# Editing a minibinder against a TonB C-terminal domain

How can one small protein satisfy an exposed strand edge, a hydrophobic patch and a polar loop at once? Each hydrogen-bonding group it buries gives up water and needs a new partner, while nonpolar surfaces need a close fit. This is the problem posed by a site on a TonB C-terminal domain-containing protein from Erythrobacter.

Target sequence: MTRYTYKPLRHLAVPVLALGLSLPMVASPALAGDQEQIEVTSKSEMKRWQDKATRKLNNALRQAPGRHSVVPGNGIVQIAFRMGADGRPEQLEVHSNSADWKAERMAKYAVKRLGNISDVPVGNADGARFVANIIFAADQIQHKELKLALARSERARLAAGEAESETIVLGG

Starting minibinder, 83 residues: MSKDEIEVKLYTGYISAGDEPYEFTALRISLPDGRIIVIMDDQDGNVSVYVVYEDDEFKEEHIEVSEEEKEFLRRLLNALRSA

This is the structural model for those sequences.
């Protein structure tokens, strides 16, 4: 499940009052088409960005400290974070954790390894909220069960309000 | 340290962010002196050997093994999974 925020182009609204003088050109087909293309492209850009960031999370999990020392508990870890001043993930908080502290540490490590995220395709990256969803399972059957549970949780989060609908989701 | 307390356990994992999970098999051999030898077969068939410590989970030492040794260890892990 993927959500993203459209960048509103409020200043591109043709001045209505310019109409009082030369009104037929207010609706240039090229400008209207460009705005619609920008919105579709922005959805496509966000999806591609999320897929790329999700792949980085996966690769980072393979490199997590302690992955040789301990076996993480099974469950879902959700890490909330923001973009820091250097463009890297900052203010990491555990939104939820149904696994254990070892899984949480691996998840936080993976988020930190995202590196610079300032290329996220939104108008206000400084204000963006992110959440990373990471599934810890022992086998494929449990993984499918946890993936279904995550999908239900995300649907409920989306239904809960507009602030949650503006969160940029990575992972599962 | 008790020389009689060697523990051997086999673990598996299936961890993901998104569609390509990280899968692994790890054989863990706990030694009486507090060292744990980890023989790990991760995604892509890579076999590696580590020494980790019961009292410091972030302290780990990679043990270099030859390709011939990796092949033996891979066969060992496969045999243990089949038992």
């Amino acid at each position: 499940m993927t959500r993203y925020t459209y960048k509103p182009l409020r200043h591109l609204a043709v001045p209505v009052l310019a109409l009082g003088l030369s009104l037929p050109m207010v609706a240039s087909p090229a400008l209207a088409g460009d705005q619609e293309q920008i919105e579709v492209t922005s959805k496509s850009e966000m999806k591609r960005w999320q897929d790329k960031a999700t792949r980085k999370l996966n690769n980072a999990l393979r490199q997590a400290p302690g992955r040789h020392s301990v076996v993480p508990g099974n469950g879902i870890v959700q890490i909330a974070f923001r973009m820091g001043a250097d463009g890297r993930p900052e203010q990491l908080e555990v939104h939820s954790n149904s696994a254990d502290w070892k899984a949480e540490r691996m998840a936080k490590y993976a988020v930190k390894r995202l590196g610079n995220i300032s290329d996220v395709p939104v108008g206000n990256a400084d204000g963006a909220r992110f959440v990373a969803n990471i599934i810890f399972a022992a086998d494929q059957i449990q993984h499918k069960e946890l993936k279904l549970a995550l999908a239900r949780s995300e649907r409920a989060r989306l239904a809960a309000g507009e602030a949650e609908s503006e969160t940029i989701v990575l992972g599962g | 340290m008790s020389k009689d307390e060697i523990e051997v356990k086999l673990y598996t994992g299936y961890i993901s962010a998104g569609d390509e999970p990280y899968e692994f098999t790890a054989l863990r051999i706990s030694l009486p002196d507090g060292r744990i030898i980890v023989i790990m077969d991760d995604q892509d068939g890579n076999v590696s050997v580590y020494v980790v410590y019961e009292d410091d989970e972030f302290k780990e030492e990679h043990i270099e093994v030859s390709e011939e040794e990796k092949e033996f260890l891979r066969r060992l892990l496969n045999a243990l999974r089949s038992a």

All structures and binding changes here are computational predictions, not observations. Each mutant is made from and compared with the template, the best design so far.

## G18E and F58Y

Together, G18E and F58Y are predicted to destabilize the complex greatly. The binder's loop residue Gly18 grazes target Thr54, Lys147, Gly171 and Gly172, while its Phe58 rests on target Pro65 and Arg105. Glutamate may crowd the glycine site, but the mutant cannot be placed reliably, and either edit could be responsible.

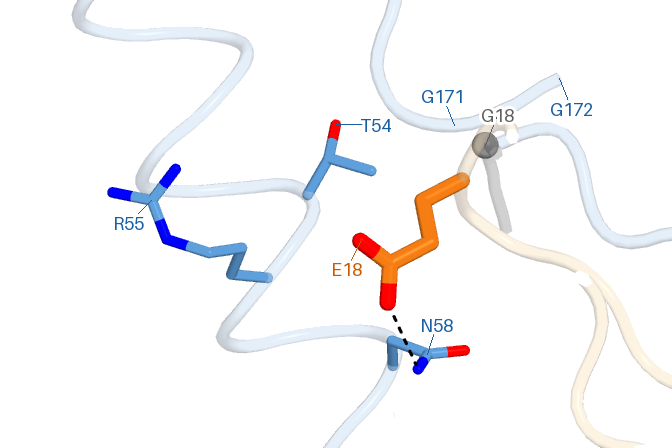
G18E near target Thr54, Arg55, Asn58, Gly171 and Gly172, with the old side chain gray, the new one orange and target residues blue. In every panel, a dashed line is a polar contact in that particular model; only those that persist from model to model count as bonds in the text.

## E20N

E20N leaves predicted stability essentially unchanged and is not kept. This binder loop position hydrogen-bonds to target Asn58 through its backbone, which asparagine supplies just as glutamate does.

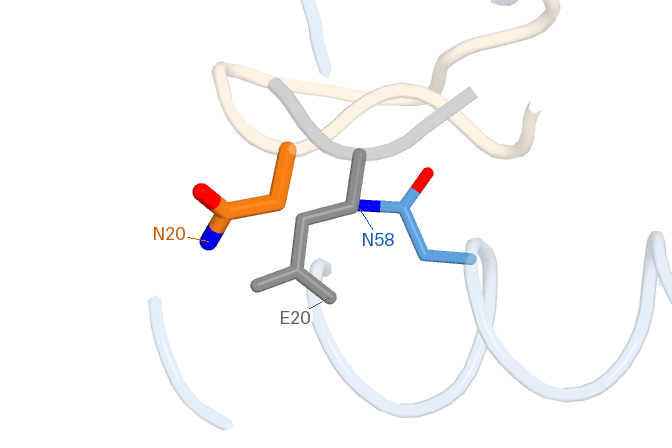
E20N beside target Asn58.

## Y22E and V38Y

Pairing Y22E with V38Y is predicted to destabilize the complex severely. On the binder's second strand, Tyr22 lies against target Arg62 and hydrogen-bonds to Arg67; on its third, Val38 meets target His68. Losing one ring or accommodating another could be costly, though no dependable pose shows which.

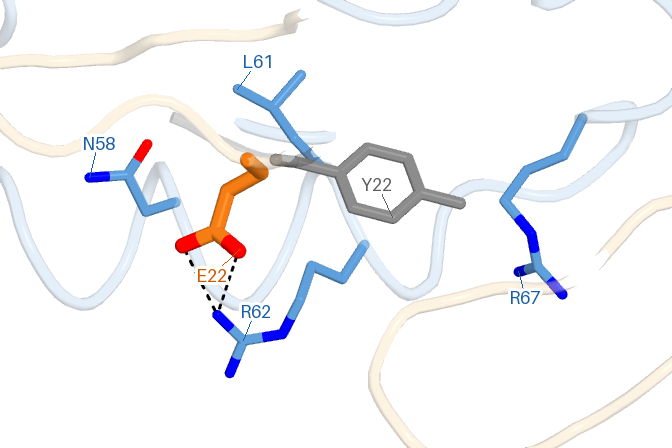
Y22E with target Asn58, Leu61, Arg62 and Arg67.

## E20N, V52I, E57N and E60A

Combining E20N, V52I, E57N and E60A has little predicted effect, so the template stays. Binder Asn20 and Ile52 preserve the old contacts. The binder's Asn57 loses hold of target Ser69, Val70 and Trp101, while its Ala60 settles against target His68. Losses and gains may cancel.

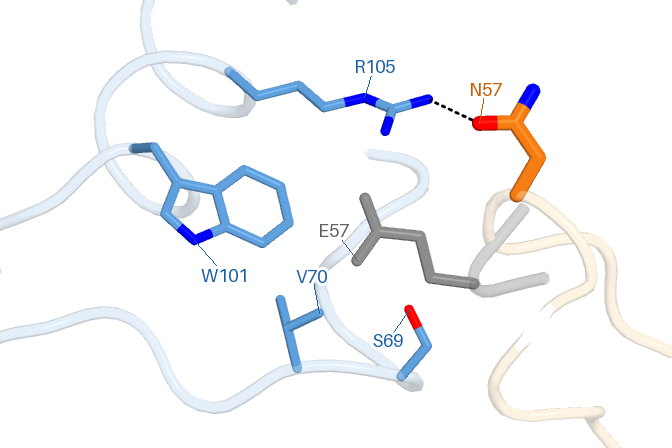
E57N with target Ser69, Val70, Trp101 and Arg105.

## A17W and G18P

A large destabilization is predicted for A17W with G18P. Binder Ala17 fits against target Leu57, and its backbone hydrogen-bonds to Asn58. Tryptophan adds bulk and proline restricts the backbone, so either could distort this loop, although the mutant's placement is uncertain.

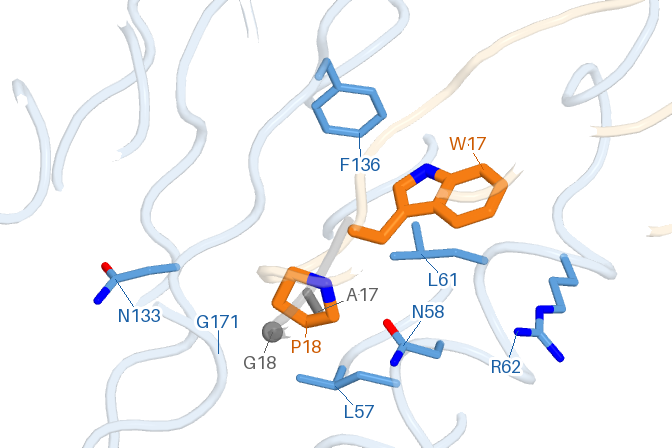
A17W and G18P among target Leu57, Asn58, Leu61, Arg62, Asn133, Phe136 and Gly171.

## F58M

F58M is predicted to be roughly neutral and is set aside. In this binder loop, methionine keeps the contact with target Pro65 and trades Arg105 for Gly66. A flexible hydrophobic chain can apparently stand in for the ring.

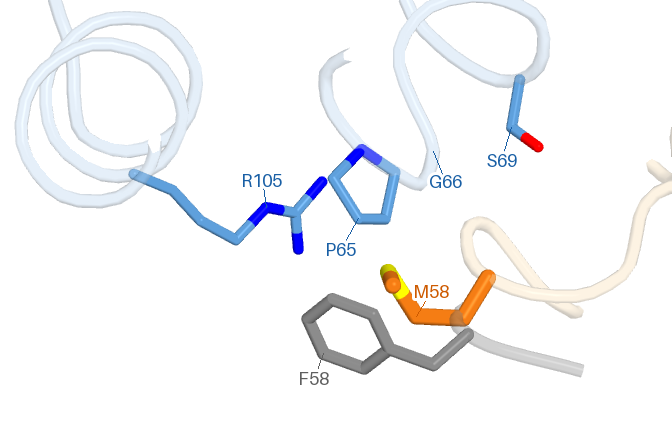
F58M with target Pro65, Gly66, Ser69 and Arg105.

## A17Q, G18S, Y50V and E60R

The mutant carrying A17Q, G18S, Y50V and E60R is predicted to destabilize the complex sharply. It enlarges the small binder residues near target Leu57 and Thr54, removes a ring that lay against target His68, and reverses a nearby charge. With no trustworthy pose, these effects cannot be separated.

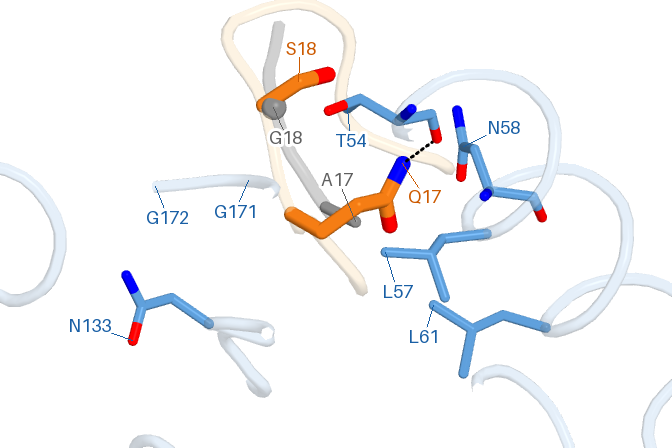
A17Q and G18S with target Thr54, Leu57, Asn58, Leu61, Asn133, Gly171 and Gly172.

## G13A

G13A is predicted to stabilize the complex, and this mutant becomes the template. Like glycine, alanine only brushes target Ala137, but binder Tyr11 gains a hydrogen bond to the backbone of target His68, and binder Tyr14 now touches target Ala138. Alanine allows fewer backbone conformations, so it may steady the binder's first strand, which pairs with the target's strand edge.

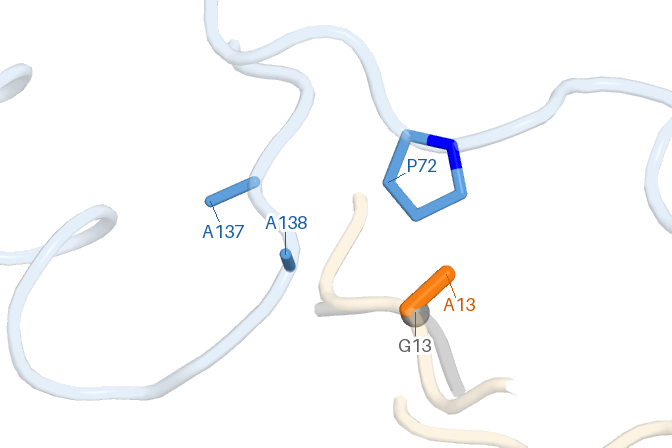
G13A with target Pro72, Ala137 and Ala138.

## Y50T and E69A

On this template, Y50T with E69A is predicted to destabilize the complex. Threonine on the binder's fourth strand still touches target His68 but lacks tyrosine's hydrogen bond to Arg67. Binder Tyr11, Phe24 and Phe58 also lose contacts. Binder position 69 has no lasting target contact, though an effect through its helix remains possible.

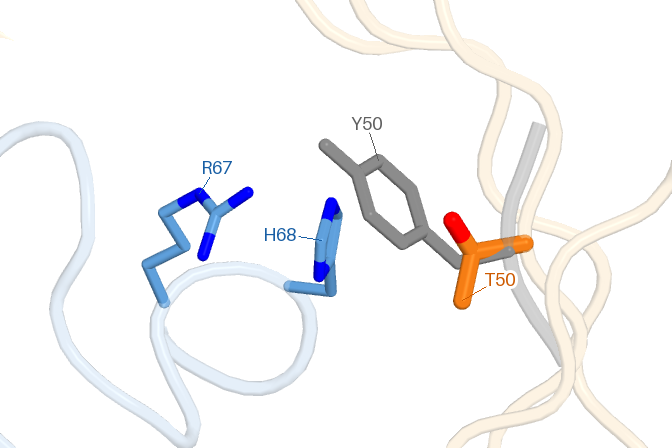
Y50T beside target Arg67 and His68.

## Y11H and R28P

Y11H plus R28P destabilizes the modelled complex. Binder His11 leans on target Val71 instead of bonding to the His68 backbone, and binder Pro28 loses arginine's light contact with target His68 and Ser69. Proline lacks a backbone NH and may also disturb the second strand.

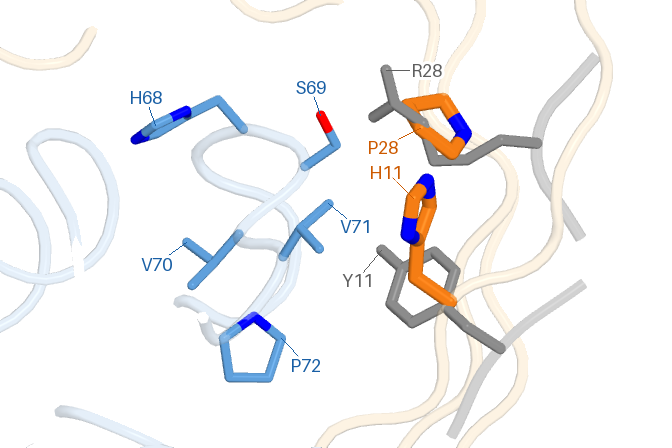
Y11H and R28P with target His68, Ser69, Val70, Val71 and Pro72.

## K9N, Y14T, I15V and A17Q

K9N, Y14T, I15V and A17Q are together predicted to destabilize the complex greatly. In the template, binder Tyr14 pairs its backbone with target Ala137 and covers Asp139, Gln140 and His143, while binder Ile15 meets target Leu61 and Phe136. Shrinking both could weaken this packing, but no reliable pose emerges, and the other edits may contribute.

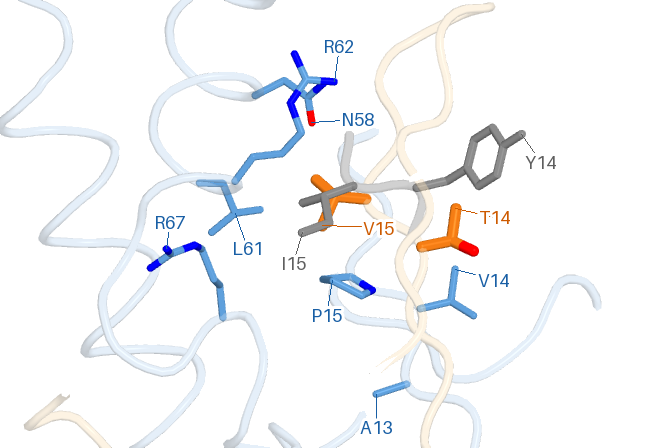
Y14T and I15V with target Ala13, Val14, Pro15, Asn58, Leu61, Arg62 and Arg67.

## T12F

By itself, T12F is predicted to destabilize the complex. Phenylalanine only skims target Ala137 and Ala138, as threonine does, and binder Tyr11 loses its bond to the target's His68 backbone. The ring seems to unsettle the first strand without adding useful packing.

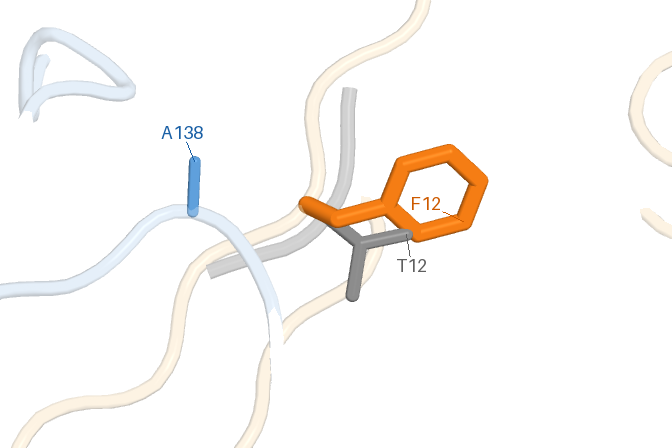
T12F beside target Ala138.

## G18A, Y22H, Q43K and F58V

Severe destabilization is predicted for G18A, Y22H, Q43K and F58V together. The template's Phe58 spans target Pro65, Gly66, Trp101, Lys102 and Arg105, probably more than valine can cover. The mutant also alters the loop glycine, replaces the tyrosine against target Arg62 and Arg67, and adds positive charge near Arg62. Its pose is too uncertain to distinguish these causes.

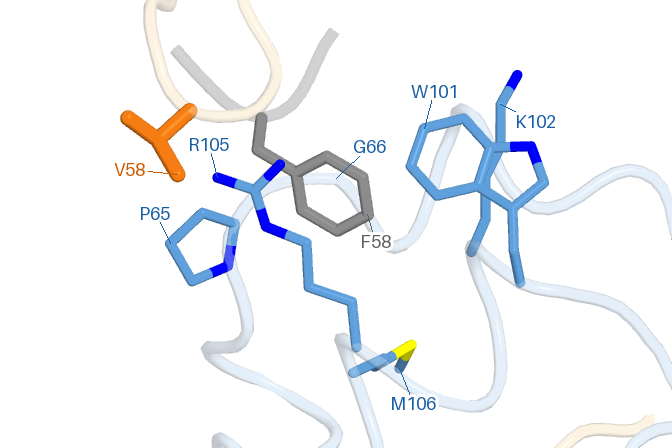
F58V laid onto the earlier design's pose, with target Pro65, Gly66, Trp101, Lys102, Arg105 and Met106.

## K9H, G18F, E57D and E60D

Introducing K9H, G18F, E57D and E60D is predicted to destabilize the complex strongly. Binder Glu57 and Glu60 form salt bridges with target Lys102 and Arg67, respectively, which shorter aspartates might not reach. Phenylalanine may also overfill the glycine site, but there is no convincing pose to confirm either idea.

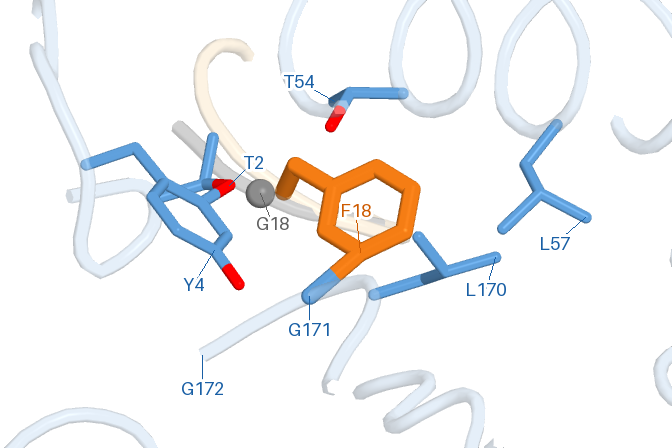
G18F with target Thr2, Tyr4, Thr54, Leu57, Leu170, Gly171 and Gly172.

## S2K, L10I, M40K and Y50T

S2K, L10I, M40K and Y50T are jointly predicted to stabilize the complex, and all enter the template. Where the binder's third-strand Met40 only grazes target His68, Lys40 packs against it and forms a hydrogen bond. Binder Ala17 gains a backbone bond to target Gly172, while binder positions 2 and 10 stay off the interface.

Y50T also appears in a destabilizing mutant, so its companions evidently matter. Lysine's long chain and polar tip plausibly suit this target loop, but that edit is never tested alone.

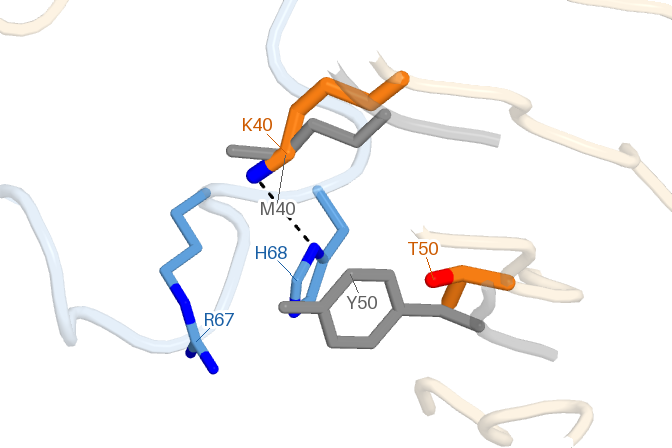
M40K and Y50T beside target Arg67 and His68.

## Y53N and H62Y

With Y53N and H62Y, the complex is predicted to be stabilized, and both are carried forward. Binder Tyr62 reaches target His68, whereas the old histidine has no steady partner. Binder Ser48 also meets His68, and binder Thr50 and Glu60 gain hydrogen bonds to target Ser69. The larger ring may help enclose the target loop, though binder Asn53 could act indirectly from outside the interface.

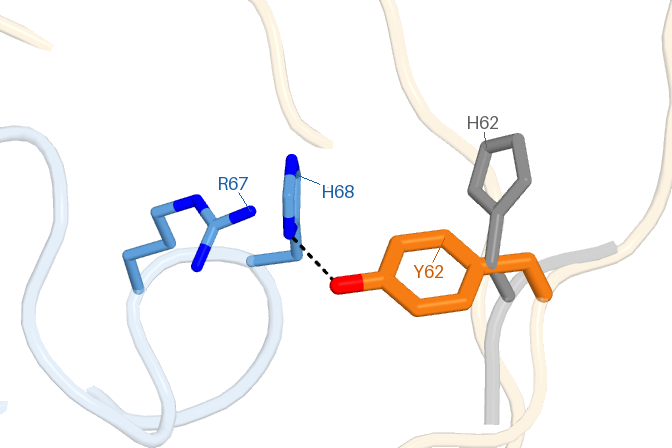
H62Y beside target Arg67 and His68.

## D41L

D41L is predicted to stabilize the complex and joins the template. Neither side chain holds a target contact, so contacts do not explain the gain. Leucine generally suits strands better than aspartate and may firm up the binder's third strand.

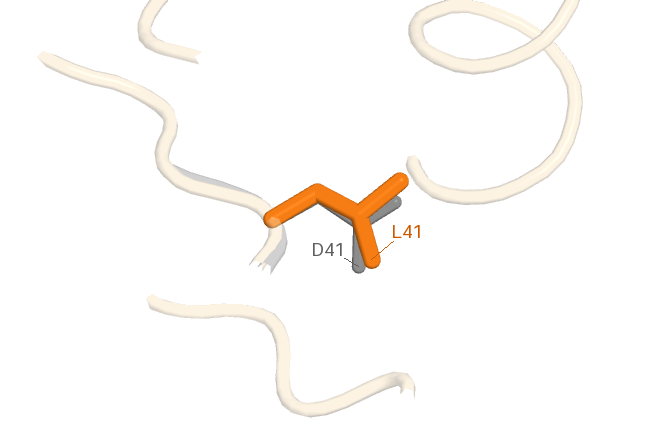
D41L, with no target residue close enough to draw.

## The final design

The D41L mutant is the best overall, with a complex predicted to be far more stable than the starting one. It carries S2K, L10I, G13A, M40K, D41L, Y50T, Y53N and H62Y.

Final sequence: MKKDEIEVKIYTAYISAGDEPYEFTALRISLPDGRIIVIKLDQDGNVSVTVVNEDDEFKEEYIEVSEEEKEFLRRLLNALRSA

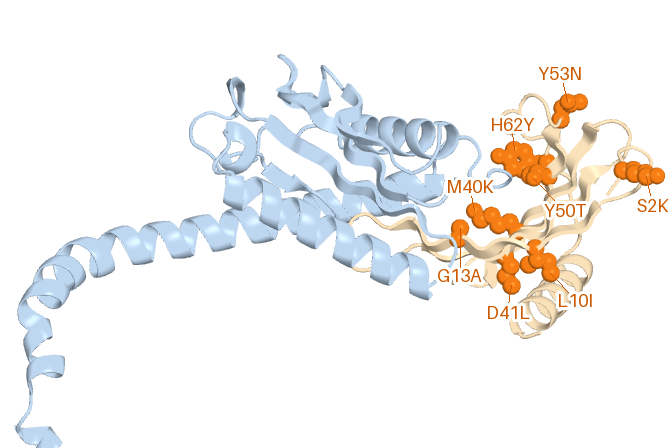
The final complex, with the target pale blue, the binder pale orange and side chains that differ from the start as orange spheres.

## What this target wants

The predictions favor a binder strand whose Tyr14 and Ser16 pair backbones with target Ala137 and Ile135, with hydrophobic binder Ile15 against target Leu61 and Phe136. On that strand, they prefer alanine to glycine at 13 and threonine to phenylalanine at 12.

Around target His68 and Ser69, they favor side chains that both pack and hydrogen-bond, such as binder Lys40, Thr50, Glu60 and Tyr62. Binder position 58 suits a sizeable hydrophobe, phenylalanine or methionine, and binder Tyr22 offers a ring to target Arg62. Away from the interface, leucine is preferred to aspartate at binder position 41.

The predictions caution against enlarging binder Ala17 or Gly18, shrinking Tyr14 or Ile15, replacing Tyr22, or placing proline at 28. Every mutant with such a change is predicted to destabilize the complex, although each carries other edits too.